Target, the ATP synthase epsilon chain from a Leptospiraceae bacterium: MAEGEHKDKTIHLSIVSPAALLYENEVKYAQVPVHDGLIGVLPGHAAYISMLGWGMLTLHDKLGVSKFVIDGGFLEIAPDRITVLANHAENLDDVDQETAEKNLEEALLLPAYGEVAMQVREQRIAAARTRLNALKDK

Starting design, a 68-residue minibinder: SLKERDKEEQRELHKMVQASIDRHKAIARADGGDPKLLGALDEEEEEVNRIFADKLIEIDEFFAALNN

Co-folded model of the target and the binder:
Amino acid sequence: MAEGEHKDKTIHLSIVSPAALLYENEVKYAQVPVHDGLIGVLPGHAAYISMLGWGMLTLHDKLGVSKFVIDGGFLEIAPDRITVLANHAENLDDVDQETAEKNLEEALLLPAYGEVAMQVREQRIAAARTRLNALKDK
Amino acid sequence: SLKERDKEEQRELHKMVQASIDRHKAIARADGGDPKLLGALDEEEEEVNRIFADKLIEIDEFFAALNN
């Protein structure tokens, strides 16, 4: 059973959304929102695929810390890489508070007649609140 | 059986991930077909297939070891 010789091990991580390949680099550590909370991923983590949650993804590479807002999808951990297959994602630096506030106000006015309309309303409220919460936590 | 339920859960998760990859590819192609993005999705699809195939084998081996 081999033990790591370096505490500075890294693993390749990519964040993929339908619009773009948002991030691709070596990371030391990532905190990823999954269905039931946050998972910390270090190099050498066992192979794993799970549903992403909604929230802030934080990663640590050699240049520092980057933060992304994730709106669900799938997390894949493979022996030599991590892939975040997001339904939607954006760098926290690109998130606009005024837009998120407007989106929340509009979502609260949406009709809730029936299960489909209620689900759409709830999703838009959650998306806006996720962004506002992420901005407060920097 | 427990073995069969575990394998079925993995197959269902695999279908969900594949559907997500398929949707990402469809949107990317409609949005101009960025070769870097489509290439990354192709690589992801291959790796996902490997992980789920290995997981099914792992489940088979786990239950085989329990029986002898």

The site lay mostly on the target's strands and included the nonpolar V16, I49, M51, F74 and L85, a loop bearing P18, and the polar group of E76, R81 and T83. The binder met it with helices 1 and 2. All structures and outcomes described here were computed predictions, and none was measured in an experiment.

Round 1 introduced L41I in helix 2, where the binder's leucine rested against target V16. Relative to the starting design, predicted binding deteriorated, and the mutation was dropped. The variant could not be placed reliably on the target. Isoleucine branches closer to the backbone than leucine and may have fitted this spot less well.

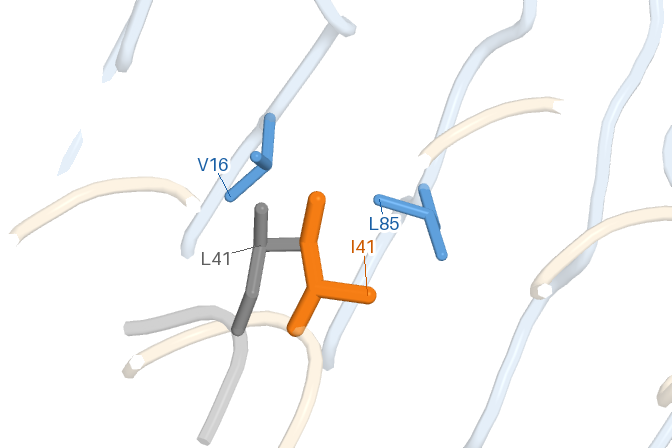
L41I with target V16 and L85; in the close-ups the old side chain is gray, the new one orange and target residues blue. Throughout, dashed lines are the polar contacts of just the one model drawn; the text follows the consensus of the predictions, so the two can differ.

Round 2 made E44F in helix 2. The glutamate formed a salt bridge with target R81, touched and hydrogen-bonded to target T83, and sat near the like charge of target E76. As a result of the mutation, much predicted affinity was lost, and the starting design remained the current lead. No dependable bound structure emerged. Losing the salt bridge may have mattered in this particular sequence.

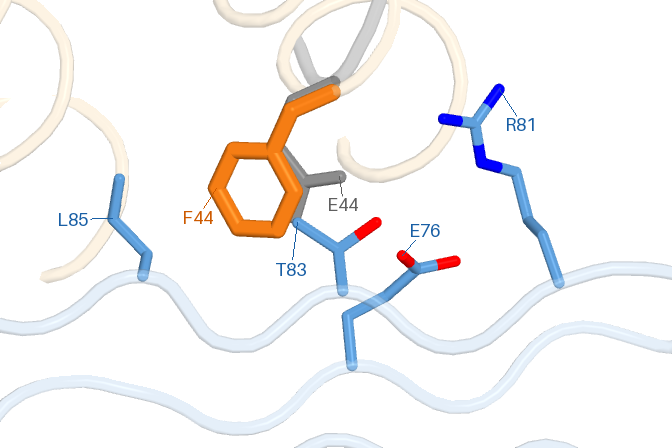
E44F with target E76, R81, T83 and L85.

Round 3 tried R23Q in helix 1, where the arginine only grazed target N87. Edited this way, the binder was predicted to bind more strongly, and it became the current lead. Q23 made no lasting target contact, while target R81 lost its backbone hydrogen bond with binder E43 and its salt bridge with binder E44. These contacts did not explain the gain.

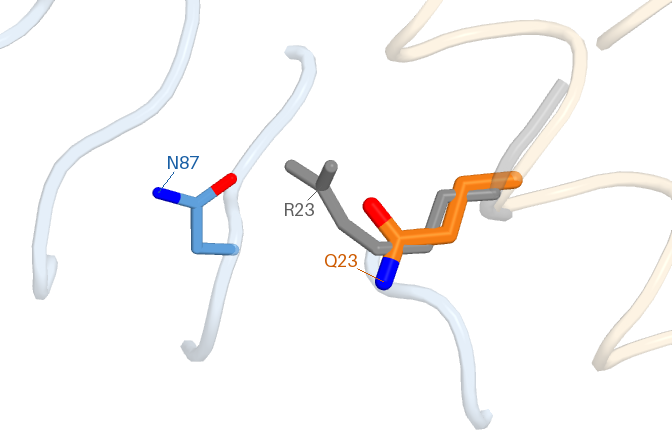
R23Q with target N87.

Round 4 applied E44F to the R23Q background. Here the glutamate lay against target E76 and T83, hydrogen-bonding to the threonine. Swapped into the current lead, the mutation boosted modelled binding and was kept. F44 packed against target E76, T83 and L85. With the salt bridge already gone, removing an acid beside another acid probably relieved repulsion at little cost, which could explain the contrast with round 2.

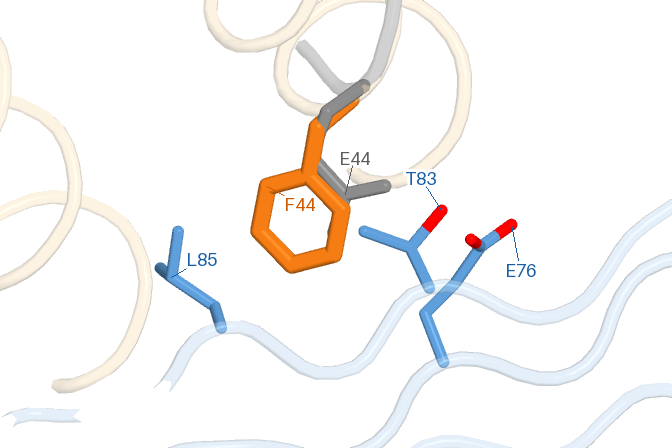
E44F with target E76, T83 and L85.

Round 5 tested F44I, replacing the ring that covered target E76, T83 and L85. Binding was expected to stay about level with the current lead, and F44 was retained. I44 touched target V16 and T83, while binder L41 lost its packing against that valine. An aliphatic side chain could apparently serve here as well as an aromatic one.

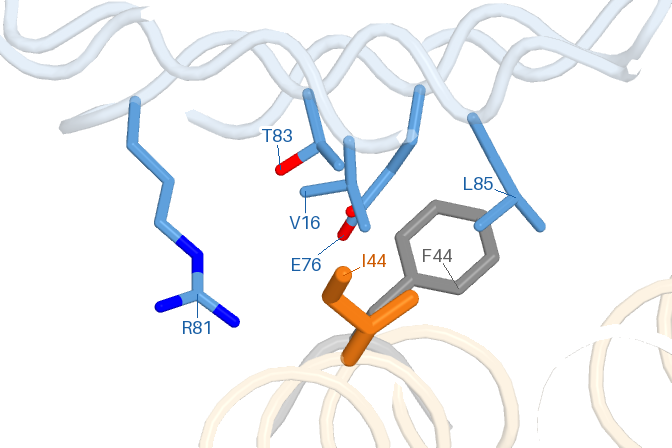
F44I with target V16, E76, R81, T83 and L85.

Round 6 put S20F into helix 1, where the small serine sat against target F74. Once it was in the sequence, computed affinity was far lower, and serine stayed. F20 reached target G73, F74, L85, A86 and N87, but binder L41 and V48 lost their contacts with target V16 and I49, respectively. The bulky ring probably propped helix 2 away from the surface.

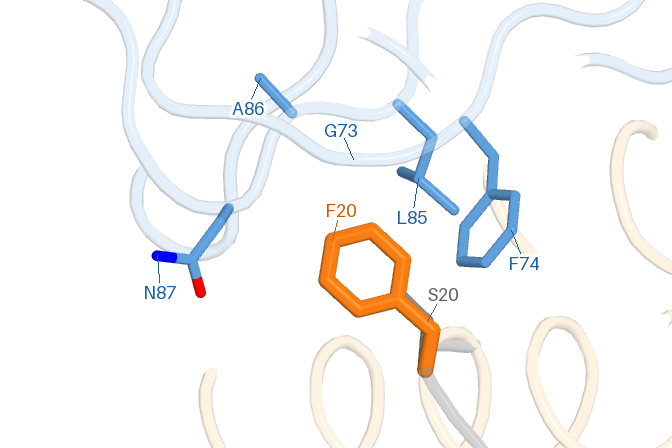
S20F with target G73, F74, L85, A86 and N87.

Round 7 made E47R in helix 2, where the glutamate lay close to the acidic target E76. Predicted binding improved relative to the current lead, and the mutation was carried forward. R47 formed a salt bridge with target E76, hydrogen-bonded to target T83 and leaned on target E76 and R81. Turning repulsion into attraction seemed to outweigh the cost of approaching the positive target R81.

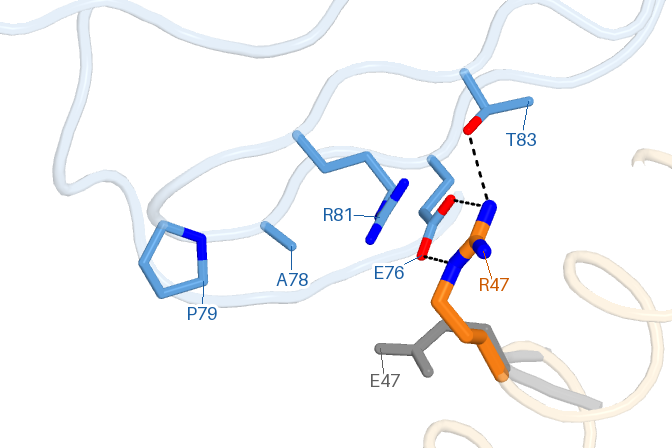
E47R with target E76, A78, P79, R81 and T83.

Round 8 introduced H24Y in helix 1. The histidine nestled against target S17, P18 and L85 and hydrogen-bonded to the backbone of target A86. The result was a large loss of predicted affinity, so H24 stayed. Y24 preserved those contacts, adding packing against target A86 and hydrogen bonds to target N87. The contacts alone did not explain the loss, though the longer ring may have strained a site better sized for histidine.

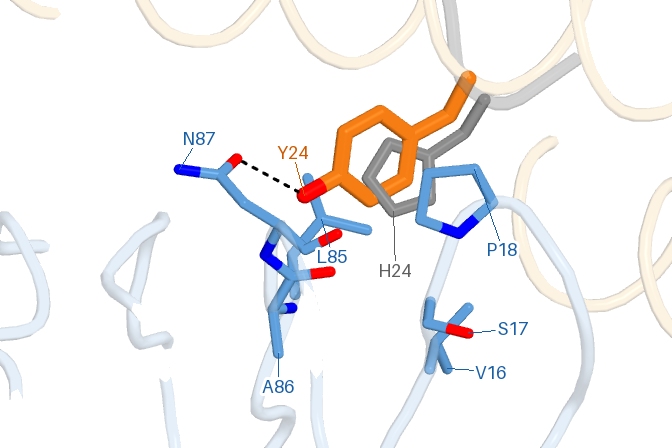
H24Y with target V16, S17, P18, L85, A86 and N87.

Round 9 tried F44Y, adding a hydroxyl to the ring that rested on target E76, T83 and L85. With this mutation the binder was predicted to bind far less strongly, and it was set aside. Y44 touched the same residues. Since isoleucine had been tolerated, the likely problem was a polar group left without a hydrogen-bond partner in a closely packed spot.

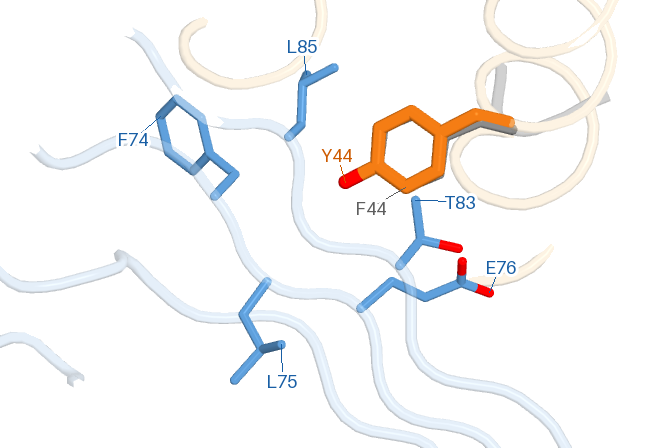
F44Y with target F74, L75, E76, T83 and L85.

Round 10 tested I27V in helix 1, where the isoleucine contacted target P18. Placed in the current lead, the mutation did not appreciably alter modelled binding and was not adopted. V27 still reached the proline, suggesting that the extra carbon of isoleucine contributed little.

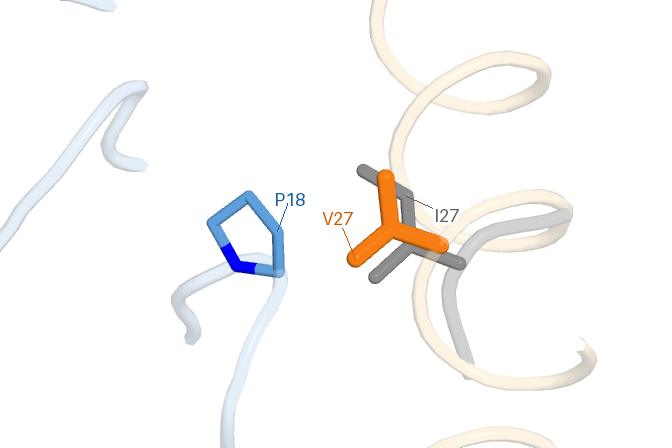
I27V with target P18.

Round 11 made I21K in helix 1, at a residue that only brushed target L85. Binding was expected to decrease relative to the current lead, which kept I21. K21 brushed the same leucine, so the contacts gave no explanation. A charge may have been unwelcome beside the nonpolar patch, or may have disturbed the binder's own packing.

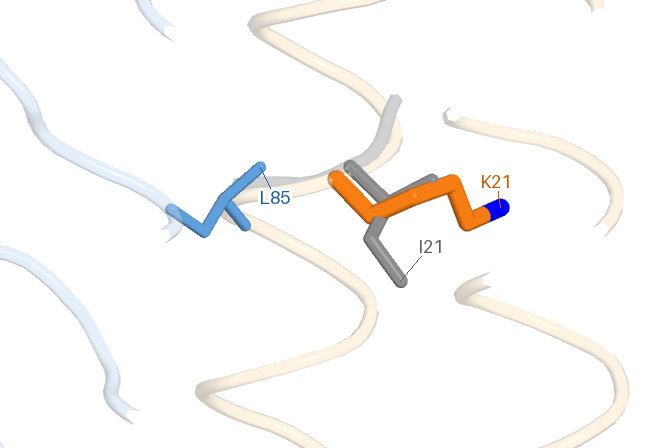
I21K with target L85.

Round 12 introduced H14K in helix 1, where the histidine had no consistent contact with the target. With lysine in the sequence, computed affinity was essentially unchanged, and the current lead stood. K14 found no partner either, as would fit a position outside the interface.

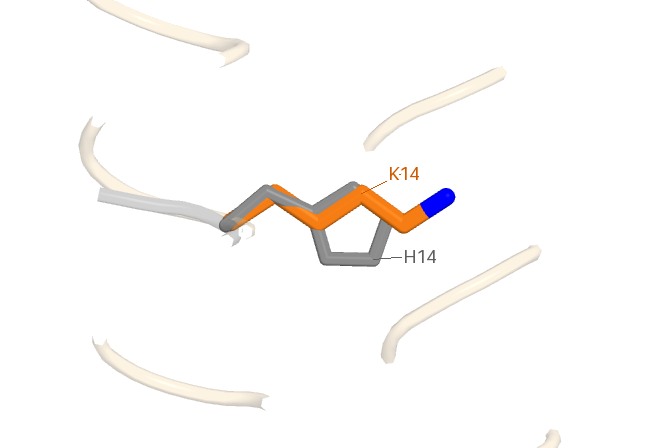
H14K, with no target residue close enough to be drawn.

Round 13 tried K36T in helix 2. The lysine lay along target L21 and formed a salt bridge with target E24. Predicted binding persisted at about the same level, and K36 was retained. T36 lost the bridge and only skimmed target L21. The ion pair was probably worth little, as is common where water competes at the rim of an interface.

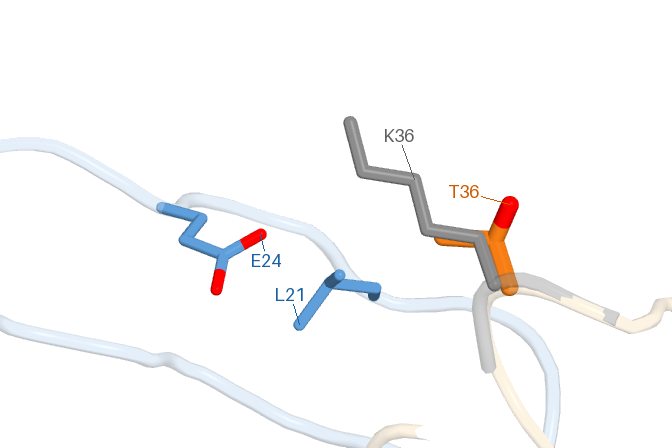
K36T with target L21 and E24.

Round 14 put A28Y into helix 1, where the alanine just reached target P18. As a result, predicted affinity fell sharply, and the mutation was discarded. Y28 pressed on target V16 and P18 and hydrogen-bonded to the backbone of target S17, but binder K36 and R47 no longer packed against target L21 and E76, respectively. As with S20F, added bulk on helix 1 appeared to displace helix 2.

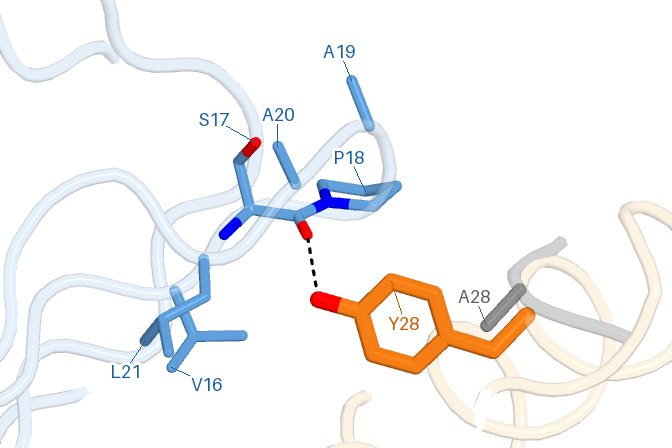
A28Y with target V16, S17, P18, A19, A20 and L21.

Round 15 tested A40E in helix 2, at an alanine with no regular target partner. So edited, the binder was predicted to bind about as strongly, and A40 stayed. E40 gained a hydrogen bond to target S14 and a salt bridge with target R81, but approached the acidic target E24. That repulsion and the cost of shedding water may have cancelled the gains.

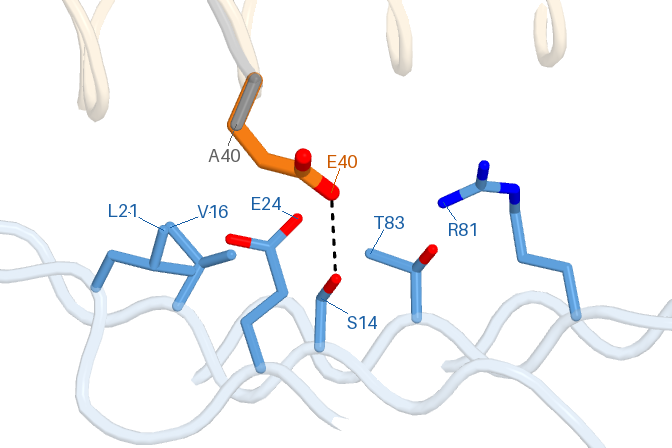
A40E with target S14, V16, L21, E24, R81 and T83.

Round 16 made L41P in helix 2, where the leucine now only lightly touched target V16 and L85. Swapped into the current lead, proline severely impaired modelled binding and was rejected. The variant had no reliable placement on the target. Proline lacks the backbone amide hydrogen that a helix uses, so it probably distorted helix 2.

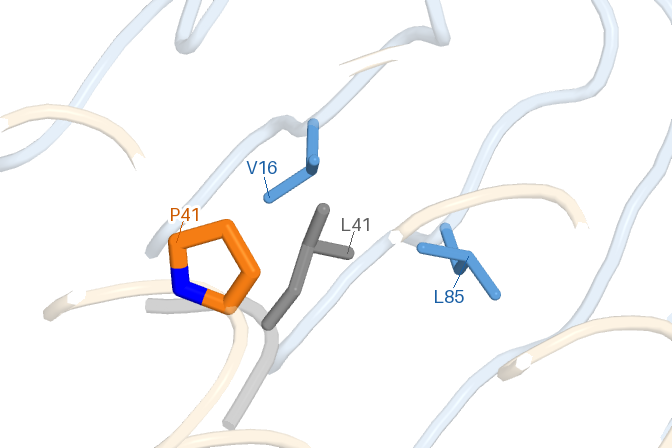
L41P, laid onto the earlier design's pose, with target V16 and L85.

Round 17 introduced M16Q in helix 1, where the methionine spanned target M51 and F74. Binding was expected to remain roughly level with the current lead, which kept M16. Q16 touched target F74 but not M51, suggesting that the contact between the methionines was dispensable.

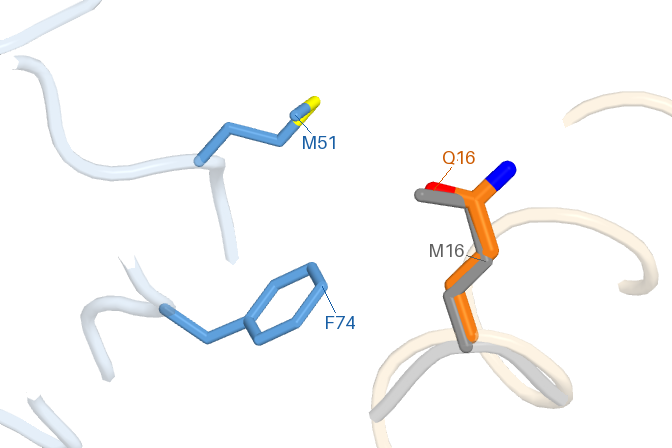
M16Q with target M51 and F74.

Round 18 tried I57K in helix 2, at an isoleucine that made no sustained contact with the target. Once the mutation was in place, computed affinity was about the same, and it was not carried forward. K57 also stayed clear of the target, which probably explained the indifference to its charge.

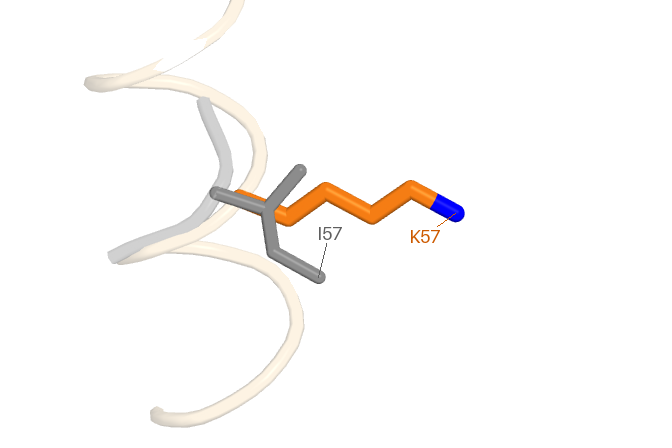
I57K, with no target residue near enough to be drawn.

Round 19 tested L37I in helix 2, where the leucine rested on target A20 and L21. Relative to the current lead, predicted binding deteriorated, and L37 was retained. I37 kept the contact with target A20 but lost target L21. Moving the branch toward the backbone likely narrowed the side chain's reach.

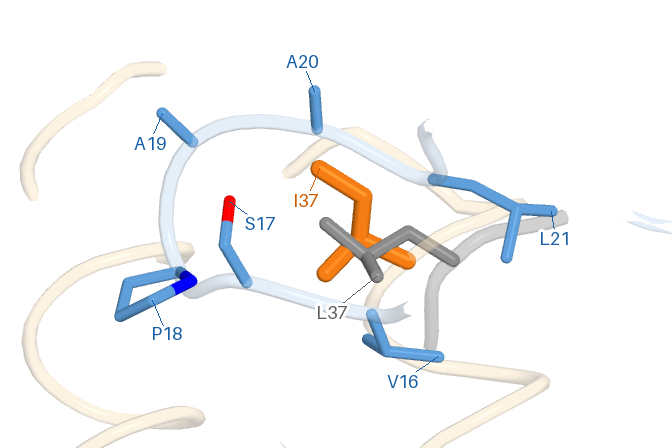
L37I with target V16, S17, P18, A19, A20 and L21.

The best design of the series was R23Q+E44F+E47R, which had a confidently modelled interface and ranked far above the start in predicted binding. Its sequence was: SLKERDKEEQRELHKMVQASIDQHKAIARADGGDPKLLGALDEFEERVNRIFADKLIEIDEFFAALNN

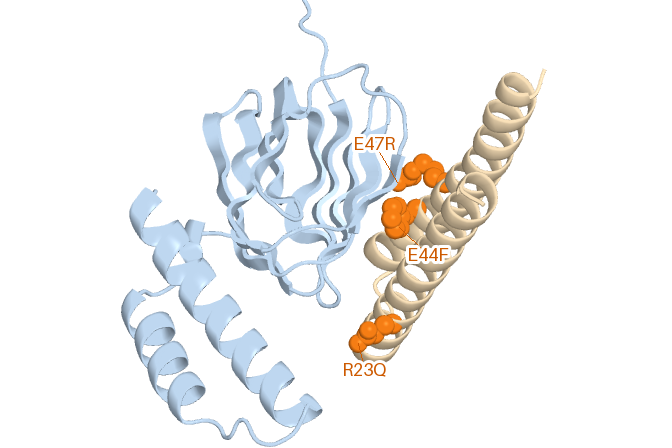
The whole final complex, with the target pale blue, the binder pale orange and the side chains of R23Q+E44F+E47R as orange spheres.

Overall, the predictions favored a binder whose helix 1 surrounded target F74 with L13, M16, V17 and S20, and met target P18 with H24 and I27. They preferred small side chains at binder positions 20 and 28, histidine at 24 bonded to the backbone of target A86, and isoleucine over lysine at 21. Glutamine outranked arginine at 23, for no reason evident in the contacts.

On helix 2, they favored leucine at 37 and 41, and arginine at 47 to pair with target E76, while binder I51 and F52 covered target I49. Position 44 did best with a nonpolar side chain, phenylalanine or isoleucine, over target T83, although phenylalanine helped only once Q23 was present. Binder positions 14, 16, 27, 36, 40 and 57 tolerated the substitutions tried. The changes predicted to be worth avoiding were large aromatic rings at 20, 24 or 28, even when they added contacts, tyrosine at 44, an acid at 47 facing target E76, isoleucine at 37 or 41, and proline within helix 2.